Look first at an arginine. It sits in a loop near the start of the target chain, exposed and positively charged, and it puts a question to any binder that settles here: what will you offer me? Around it lie strands with greasy side chains, a loop carrying a glutamate, and a short helix ending in a proline and another glutamate.

The target is a DUF427 domain-containing protein from Algihabitans albus. The binder is a nanobody, a single antibody domain that usually reaches its target through three loops, CDR1, CDR2 and CDR3, held on a framework. Structures and outcomes here are all computed, none measured, so "binding" below always means a prediction, and whether any design really binds is unknown.

Target sequence: MAETKQKPRIDVVDLSETLEVLFNGEIITRSSRAKVLFEGSLPARYYVPASDVRLELLRPTATKTHCPWKGEANYFSIEVGGKVAEDAVWSYRNPIPEMTKIAGLLSFYPERVDKLHLV

Starting nanobody: QVQLQESGGGLVQPGGSLRLSCAASGSISSILGTGWYRQPPGKQREWVATIFSSGRPAYADSVKGRFAISRDNAKNTVYLQMNDLKPEDTAVYYCNAFDVRSQSWGQGTQVTVSS

Residues are numbered straight along each chain, not by an antibody scheme.

So what answers the arginine, target R9? In the starting model, binder E46 forms a salt bridge with it, while binder R38 sits close by with the same charge as R9. Next door, binder W47 packs on target D11, V13 and F38. CDR2 faces target L15, S16 and E17, and CDR3 reaches target P110, L116 and the S41 loop. This nanobody is the first current lead. Each step changes one or two residues of the lead, and a change is kept only if the result scores above it.

## Step 1: R56→W and F98→V

Q: R56 is a charged residue in CDR2, and F98 an aromatic one in CDR3. What happens when the first becomes a broad aromatic and the second a small aliphatic?

A: The double mutant scores far below the current lead, which stays. R56 had a salt bridge with target E17, a hydrogen bond to S16 and packing on L15. W56 keeps only the S16 hydrogen bond and packs on that same residue. F98 had packed on target F38 and A44, and V98 holds no steady contact. Q103 gains packing on P43. A likely factor is that uncharged tryptophan cannot pair with E17, but the two mutations are not separated.

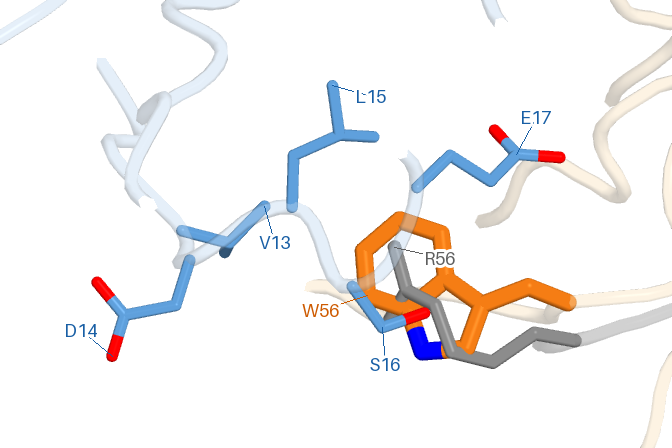
R56→W in CDR2, with the old side chain in gray, the new one in orange and target residues V13, D14, L15, S16 and E17 in blue. Dashes in these pictures mark polar contacts in a single prediction; only those that persist from model to model count as bonds in the text.

## Step 2: R101→E

Q: R101 sits in CDR3 and carries a positive charge. What if that charge is reversed?

A: The mutant underperforms the current lead in silico, by a plain margin, and is not kept. R101 had packed on target P110. E101 still does, and touches E111 as well. That puts two negative side chains side by side, and their repulsion probably explains the loss.

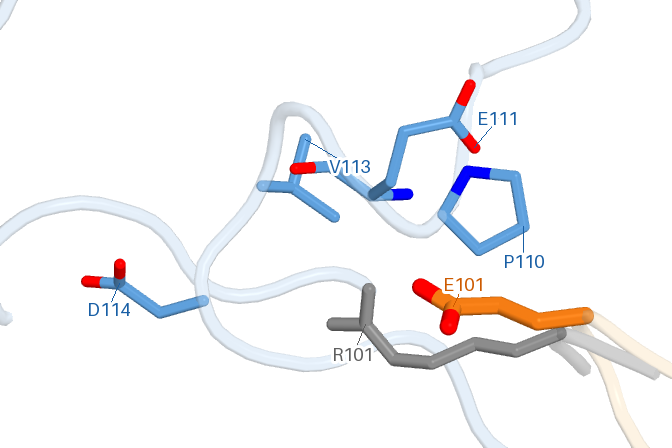
R101→E in CDR3, near target residues P110, E111, V113 and D114.

## Step 3: F52→R and R101→Y

Q: Here CDR2 trades an aromatic for a charge at F52, while CDR3 trades a charge for an aromatic at R101. Does the swap balance out?

A: No: this pair is predicted to bind much more weakly than the current lead, which is retained. In the lead, F52 packs on target L15 and R101 on P110. For the double mutant the model settles on no reliable placement, so there are no new contacts to read and no way to divide the blame.

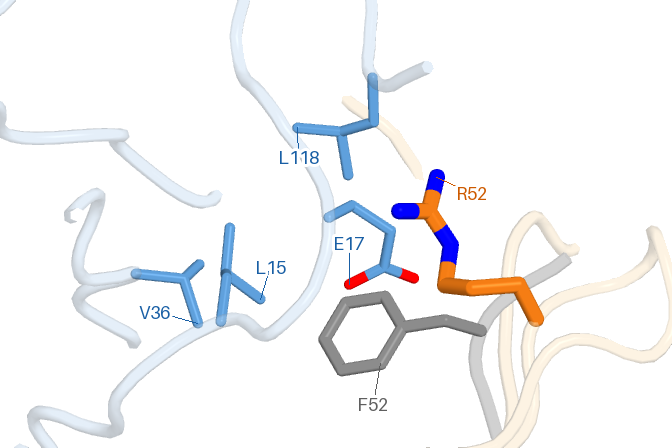
F52→R in CDR2, near target residues L15, E17, V36 and L118.

## Step 4: F98→Y and R101→T

Q: Both mutations fall in CDR3. F98 gains a hydroxyl, and R101 shrinks to a short, neutral side chain. Is either change mild enough to pass?

A: Together they score far below the current lead, so neither is carried forward. F98 had packed on target F38 and A44, and R101 on P110; Y98 and T101 hold no steady contact with the target. Threonine's shorter reach may account for the loss at P110. Which mutation costs more is left open.

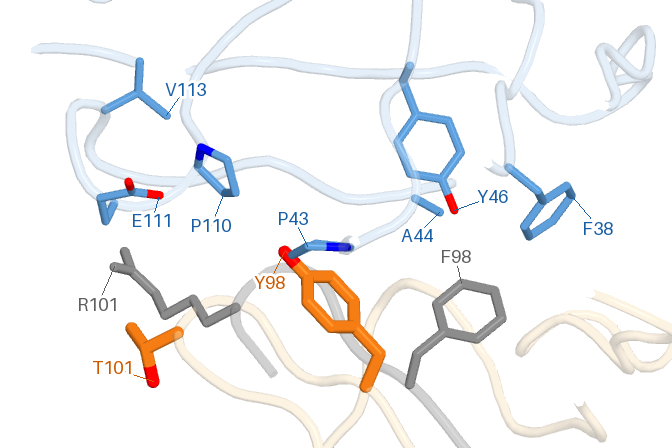
F98→Y and R101→T in CDR3, near target residues F38, P43, A44, Y46, P110, E111 and V113.

## Step 5: L32→F and S54→N

Q: L32 lies in CDR1 and S54 in CDR2. What do a larger aromatic and a larger polar side chain do in their places?

A: The pair scores below the current lead, clearly though not drastically, and the lead stays. Yet the contacts look richer. F32 keeps the packing on target Y46 and adds L118; N54 keeps the hydrogen bond to E17 and adds one to S16, losing only its packing on E17. The contacts do not explain the result.

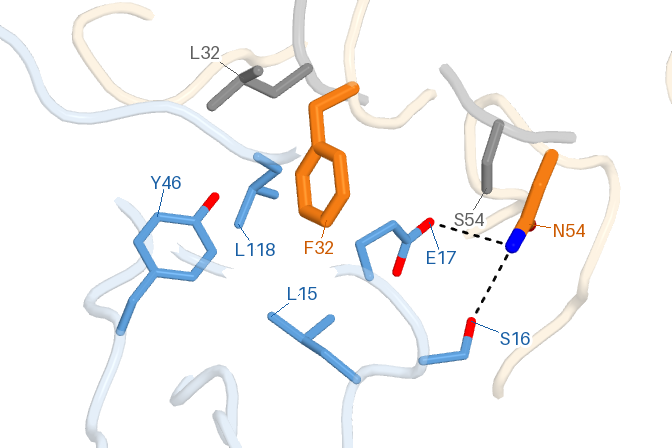
L32→F in CDR1 and S54→N in CDR2, near target residues L15, S16, E17, Y46 and L118.

## Step 6: L32→N

Q: Now L32 changes alone, from greasy to polar. How much does CDR1 depend on that leucine?

A: Little, it seems: the mutant scores level with the current lead, and without a gain it is not adopted. L32 had packed on target Y46, whereas N32 packs on L118. Nearby, V100 picks up Y46 and F52 picks up V36. These replacement contacts may offset the lost one.

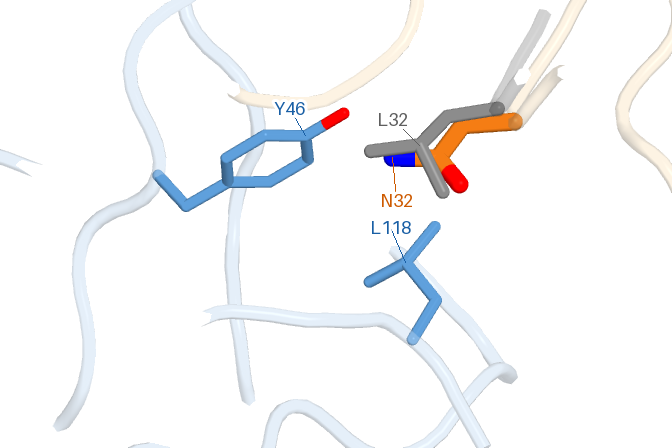
L32→N in CDR1, near target residues Y46 and L118.

## Step 7: S54→Y and Y59→D

Q: Both residues belong to CDR2. S54 grows into a large aromatic, and Y59 becomes a small acid. Does the loop tolerate this?

A: The double mutant underperforms the current lead by a wide margin in silico, and the lead stands. S54 had a hydrogen bond to target E17 and packed against it. Y54 turns to L118 and V119 instead, with a hydrogen bond to the backbone of L118. Tyrosine's bulk probably keeps it from taking serine's place beside E17. Residue 59 has no steady target contact before or after, so its share is unclear.

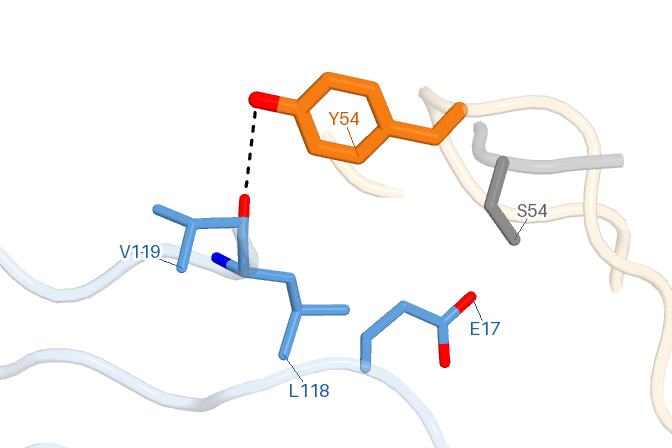
S54→Y in CDR2, near target residues E17, L118 and V119.

## Step 8: S53→R and V100→A

Q: S53 in CDR2 becomes a long, positive side chain, while V100 in CDR3 is trimmed to a methyl group. What does this pair do?

A: It outperforms the current lead in silico and becomes the new one, so both mutations are carried forward. Residue 53 has no steady target contact in either form. V100 had packed on target P110 and L116; A100 keeps only L116. A contact is lost while the score rises, so the contacts alone do not explain the gain, and neither mutation can claim it.

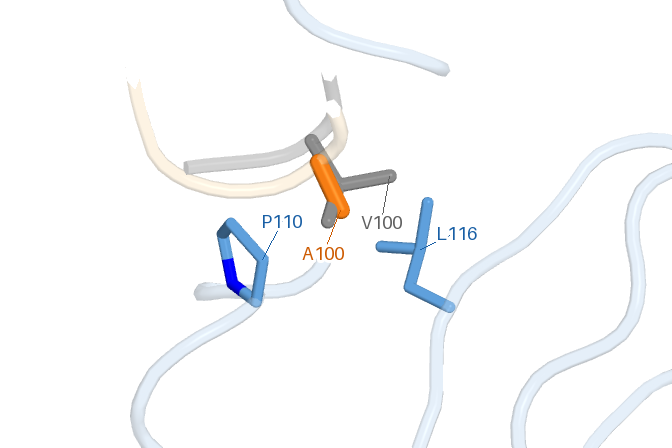
V100→A in CDR3, near target residues P110 and L116.

## Step 9: A100→L

Q: If alanine sits at position 100, would a larger greasy side chain fill the space better?

A: It scores far below the current lead, and alanine stays. L100 actually touches more of the target: Y46 and H117 as well as L116. Q44 also gains packing on Q6. More contact with a worse score suggests that leucine is too bulky for this spot.

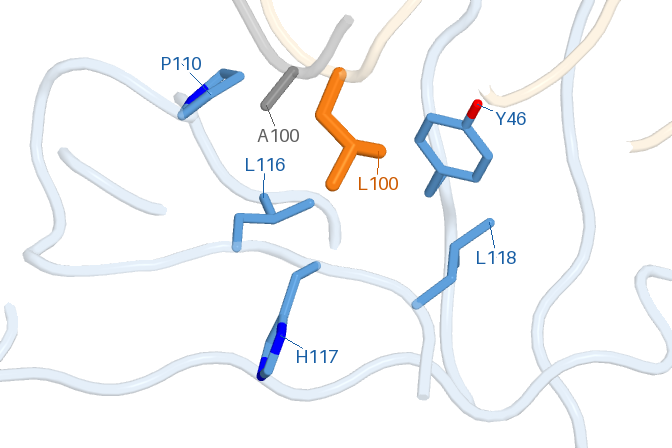
A100→L in CDR3, near target residues Y46, P110, L116, H117 and L118.

## Step 10: F98→W

Q: F98 is aromatic. Can the largest aromatic side chain stand in for it?

A: This mutant is predicted to bind much more weakly than the current lead, which remains in place. In this lead F98 only grazes target Y46, and W98 does the same. R56 even gains a hydrogen bond to the backbone of D14. Nothing in the target contacts accounts for so large a drop.

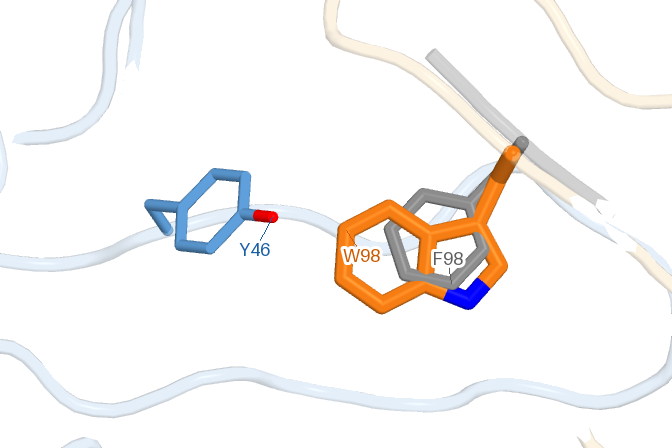
F98→W in CDR3, near target residue Y46.

## Step 11: F52→L and S54→Y

Q: In CDR2, F52 loses its ring and S54 gains one. Does it matter which of the two positions is aromatic?

A: The pair falls far short of the current lead in score, and the lead is unchanged. There F52 packs on target L15 and E17, and S54 packs on E17 with a hydrogen bond to it. The mutant has no trustworthy modelled placement, so its contacts cannot say which change did the damage.

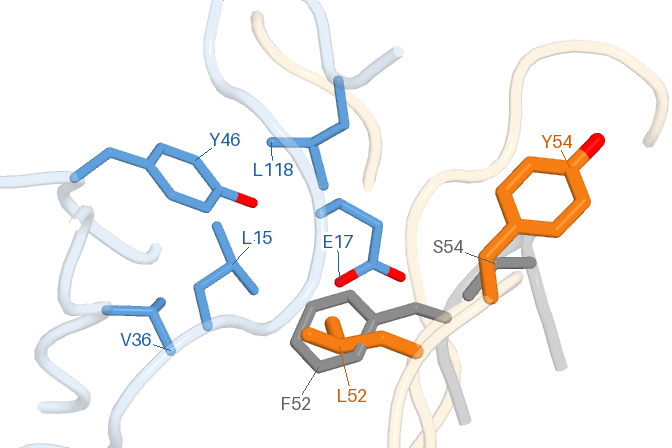
F52→L and S54→Y in CDR2, near target residues L15, E17, V36, Y46 and L118.

## Step 12: Q103→F

Q: Q103 is a polar residue in CDR3. What if it becomes a greasy ring?

A: It scores far below the current lead, and the glutamine is kept. Q103 had made a hydrogen bond to the backbone of target S41. F103 packs on L42, P43 and A44, while Q44 gains packing on Q6 and R56 a hydrogen bond to the backbone of D14. Phenylalanine's side chain cannot make the lost hydrogen bond, and the added packing apparently does not repay it.

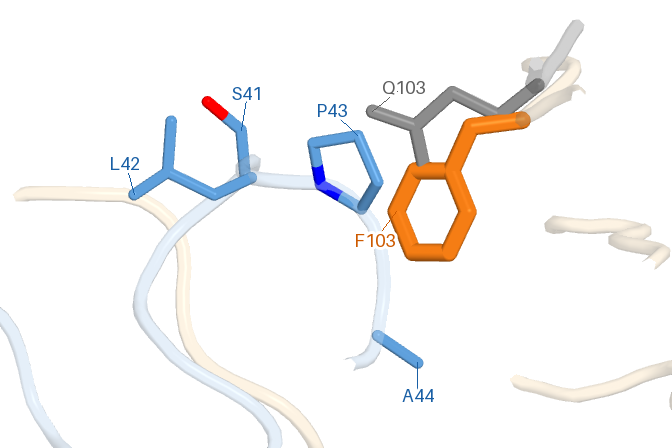
Q103→F in CDR3, near target residues S41, L42, P43 and A44.

## Step 13: L32→I and R101→N

Q: L32 in CDR1 changes to its close relative isoleucine, and R101 in CDR3 to a shorter, neutral, polar residue. What is the combined effect?

A: The double mutant scores about the same as the current lead, so the lead holds. L32 had only grazed target Y46 and L118; I32 packs on both. R101's packing on P110 thins to a light touch on P110 and E111. F98 gains packing on F38 and A44. Gains and losses may roughly cancel, though the pair does not show how each mutation fares alone.

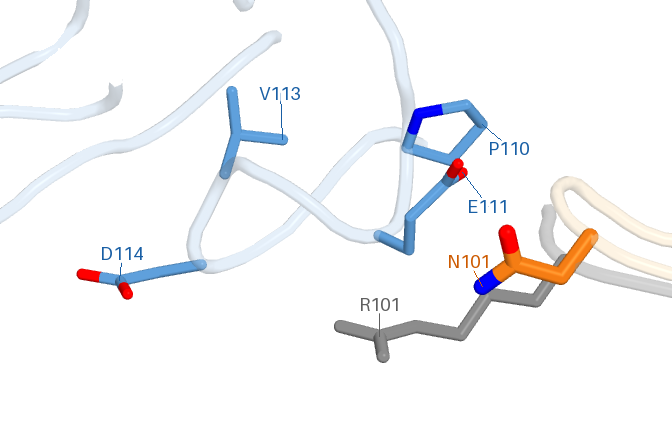
R101→N in CDR3, near target residues P110, E111, V113 and D114.

## Step 14: Y59→V

Q: Y59 stands in CDR2. Does the target notice if its ring and hydroxyl go?

A: Hardly: the mutant scores level with the current lead and is not carried forward. Y59 had only a faint contact with target V13, and V59 has no steady one. So slight a contact was probably contributing little.

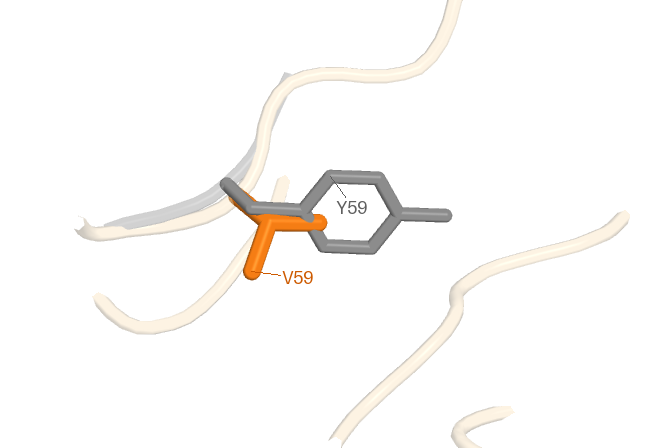
Y59→V in CDR2, with no target residue close enough to be drawn.

## Step 15: F52→L and R56→E

Q: F52 loses its aromatic ring, and R56, also in CDR2, flips from positive to negative. Can the loop keep its place?

A: It does not: the pair scores far below the current lead, and the modelled nanobody sits differently on the target. F52 had packed on target L15 and E17, while L52 just brushes D11 and V13. R56 had a hydrogen bond to S16 and packed on it; E56 has no steady contact. An acid near E17 would be expected to repel it, which may help explain the shift, but the mutations are not separated.

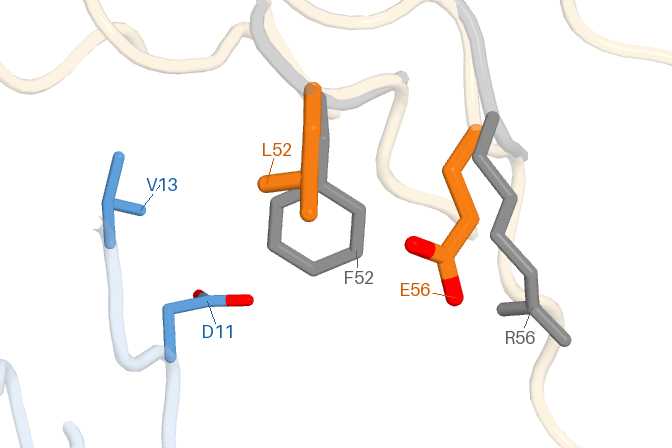
F52→L and R56→E in CDR2, with the old binder laid onto the new pose, near target residues D11 and V13.

## Step 16: T50→N

Q: T50 sits at the start of CDR2. What does a slightly larger, more polar side chain do there?

A: It underperforms the current lead in silico, plainly but not hugely, so T50 stays. Threonine and asparagine both make only a marginal contact with target F38. The contacts offer no explanation.

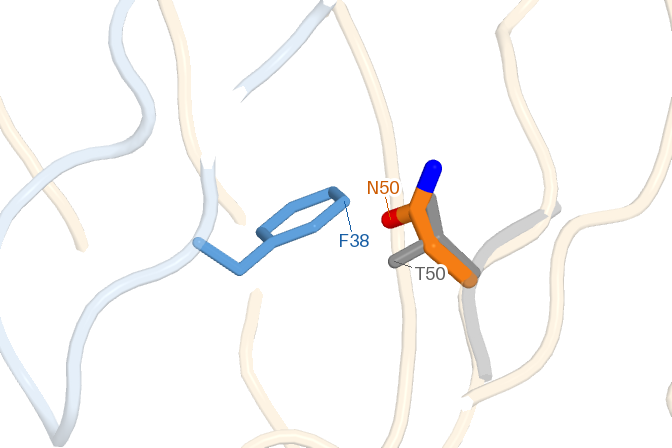
T50→N in CDR2, near target residue F38.

## Step 17: R56→K and Q103→D

Q: R56 keeps its positive charge as lysine, while Q103 in CDR3 becomes an acid. Is keeping the charge in CDR2 enough?

A: Not in this company: the pair is predicted to bind much more weakly than the current lead, which is retained. The lead has R56 bonded to target S16 and Q103 bonded to the backbone of S41. No dependable placement emerges for the mutant, so lysine's own effect stays unknown.

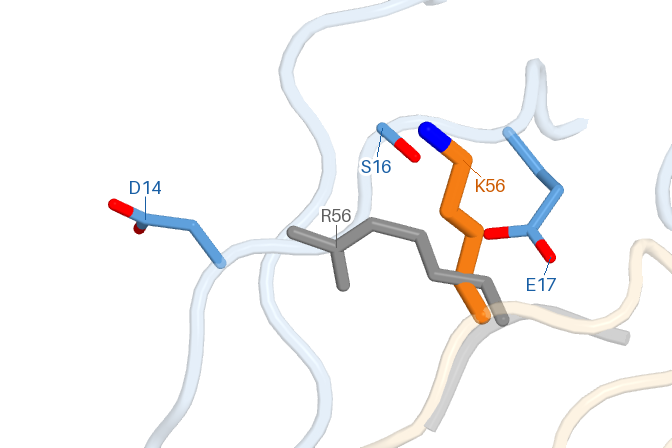
R56→K in CDR2, near target residues D14, S16 and E17.

## Step 18: R101→S and Q103→I

Q: Two polar CDR3 residues change, R101 to a small one and Q103 to a greasy one. Can the loop spare both?

A: The double mutant scores far below the current lead, and both originals stay. R101 had packed on target P110, and Q103 had its hydrogen bond to the backbone of S41. Isoleucine's side chain cannot form such a bond, a plausible part of the loss. The mutant's placement is too uncertain to say more.

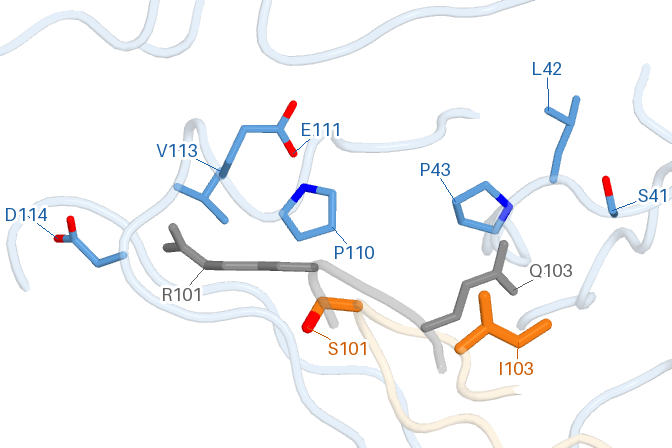
R101→S and Q103→I in CDR3, near target residues S41, L42, P43, P110, E111, V113 and D114.

## Step 19: A58→V

Q: A58 is a small greasy residue in CDR2. What do two more methyl groups bring?

A: The mutant scores above the current lead and replaces it. A58 had barely met target V13, and V58 packs on it. More nonpolar surface against a nonpolar neighbor is a reasonable explanation for the gain.

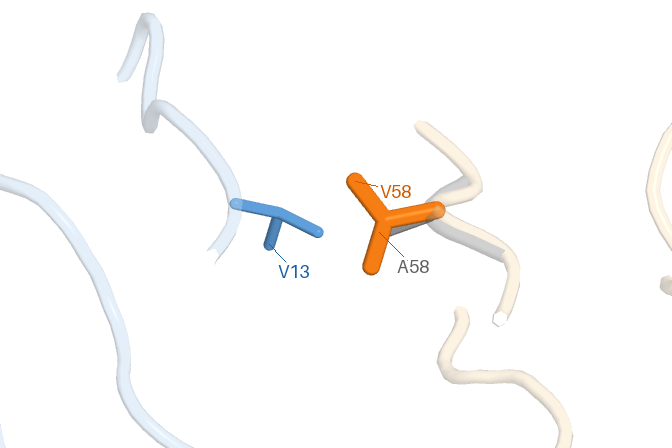
A58→V in CDR2, near target residue V13.

## What this target wants from a binder

The best design overall is the lead after that step. It carries S53→R, V100→A and A58→V, and it scores above the starting nanobody.

Final nanobody: QVQLQESGGGLVQPGGSLRLSCAASGSISSILGTGWYRQPPGKQREWVATIFRSGRPVYADSVKGRFAISRDNAKNTVYLQMNDLKPEDTAVYYCNAFDARSQSWGQGTQVTVSS

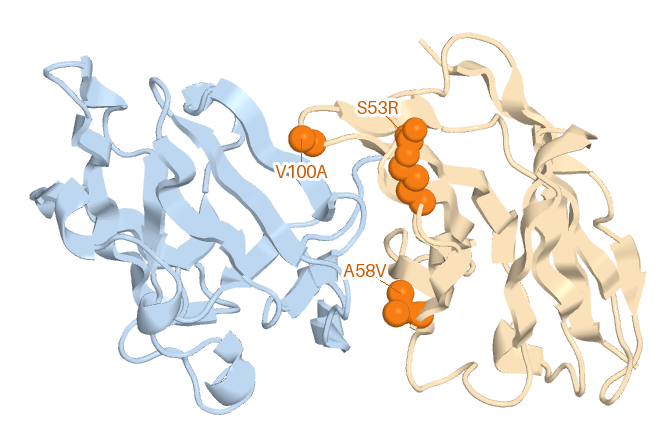
The whole final complex, with the target in pale blue, the binder in pale orange and the side chains that differ from the start as orange spheres.

Q: What do the predictions favor against this site?

A: Around target R9, an acid: E46 keeps its salt bridge in the final model, and W47 covers D11, V13 and F38 beside it. No step tests either residue, so their importance is inferred from contacts alone.

In CDR2, keep F52 over L15 and E17, S54 against E17, and R56 reaching S16 and E17. Every replacement tried at these positions scores lower, but always with a partner mutation, so the advice is cautious. Position 58 favors a modest greasy side chain against V13. T50 is better left alone, for reasons the contacts do not show. Y59 can become valine at no predicted cost.

In CDR3, keep position 100 small: leucine alone does badly there, although alanine's own benefit is not isolated from S53→R. Keep F98, since even tryptophan fails to replace it. Keep Q103 for its hydrogen bond to the S41 backbone; phenylalanine alone loses heavily. At position 101, avoid an acid beside E111. Arginine is the safest choice, although asparagine holds level when paired with L32→I.

CDR1 looks more forgiving, as L32→N alone changes little.

The broader lesson is to match charge and size before counting contacts. Several mutants here touch more of the target and still score lower.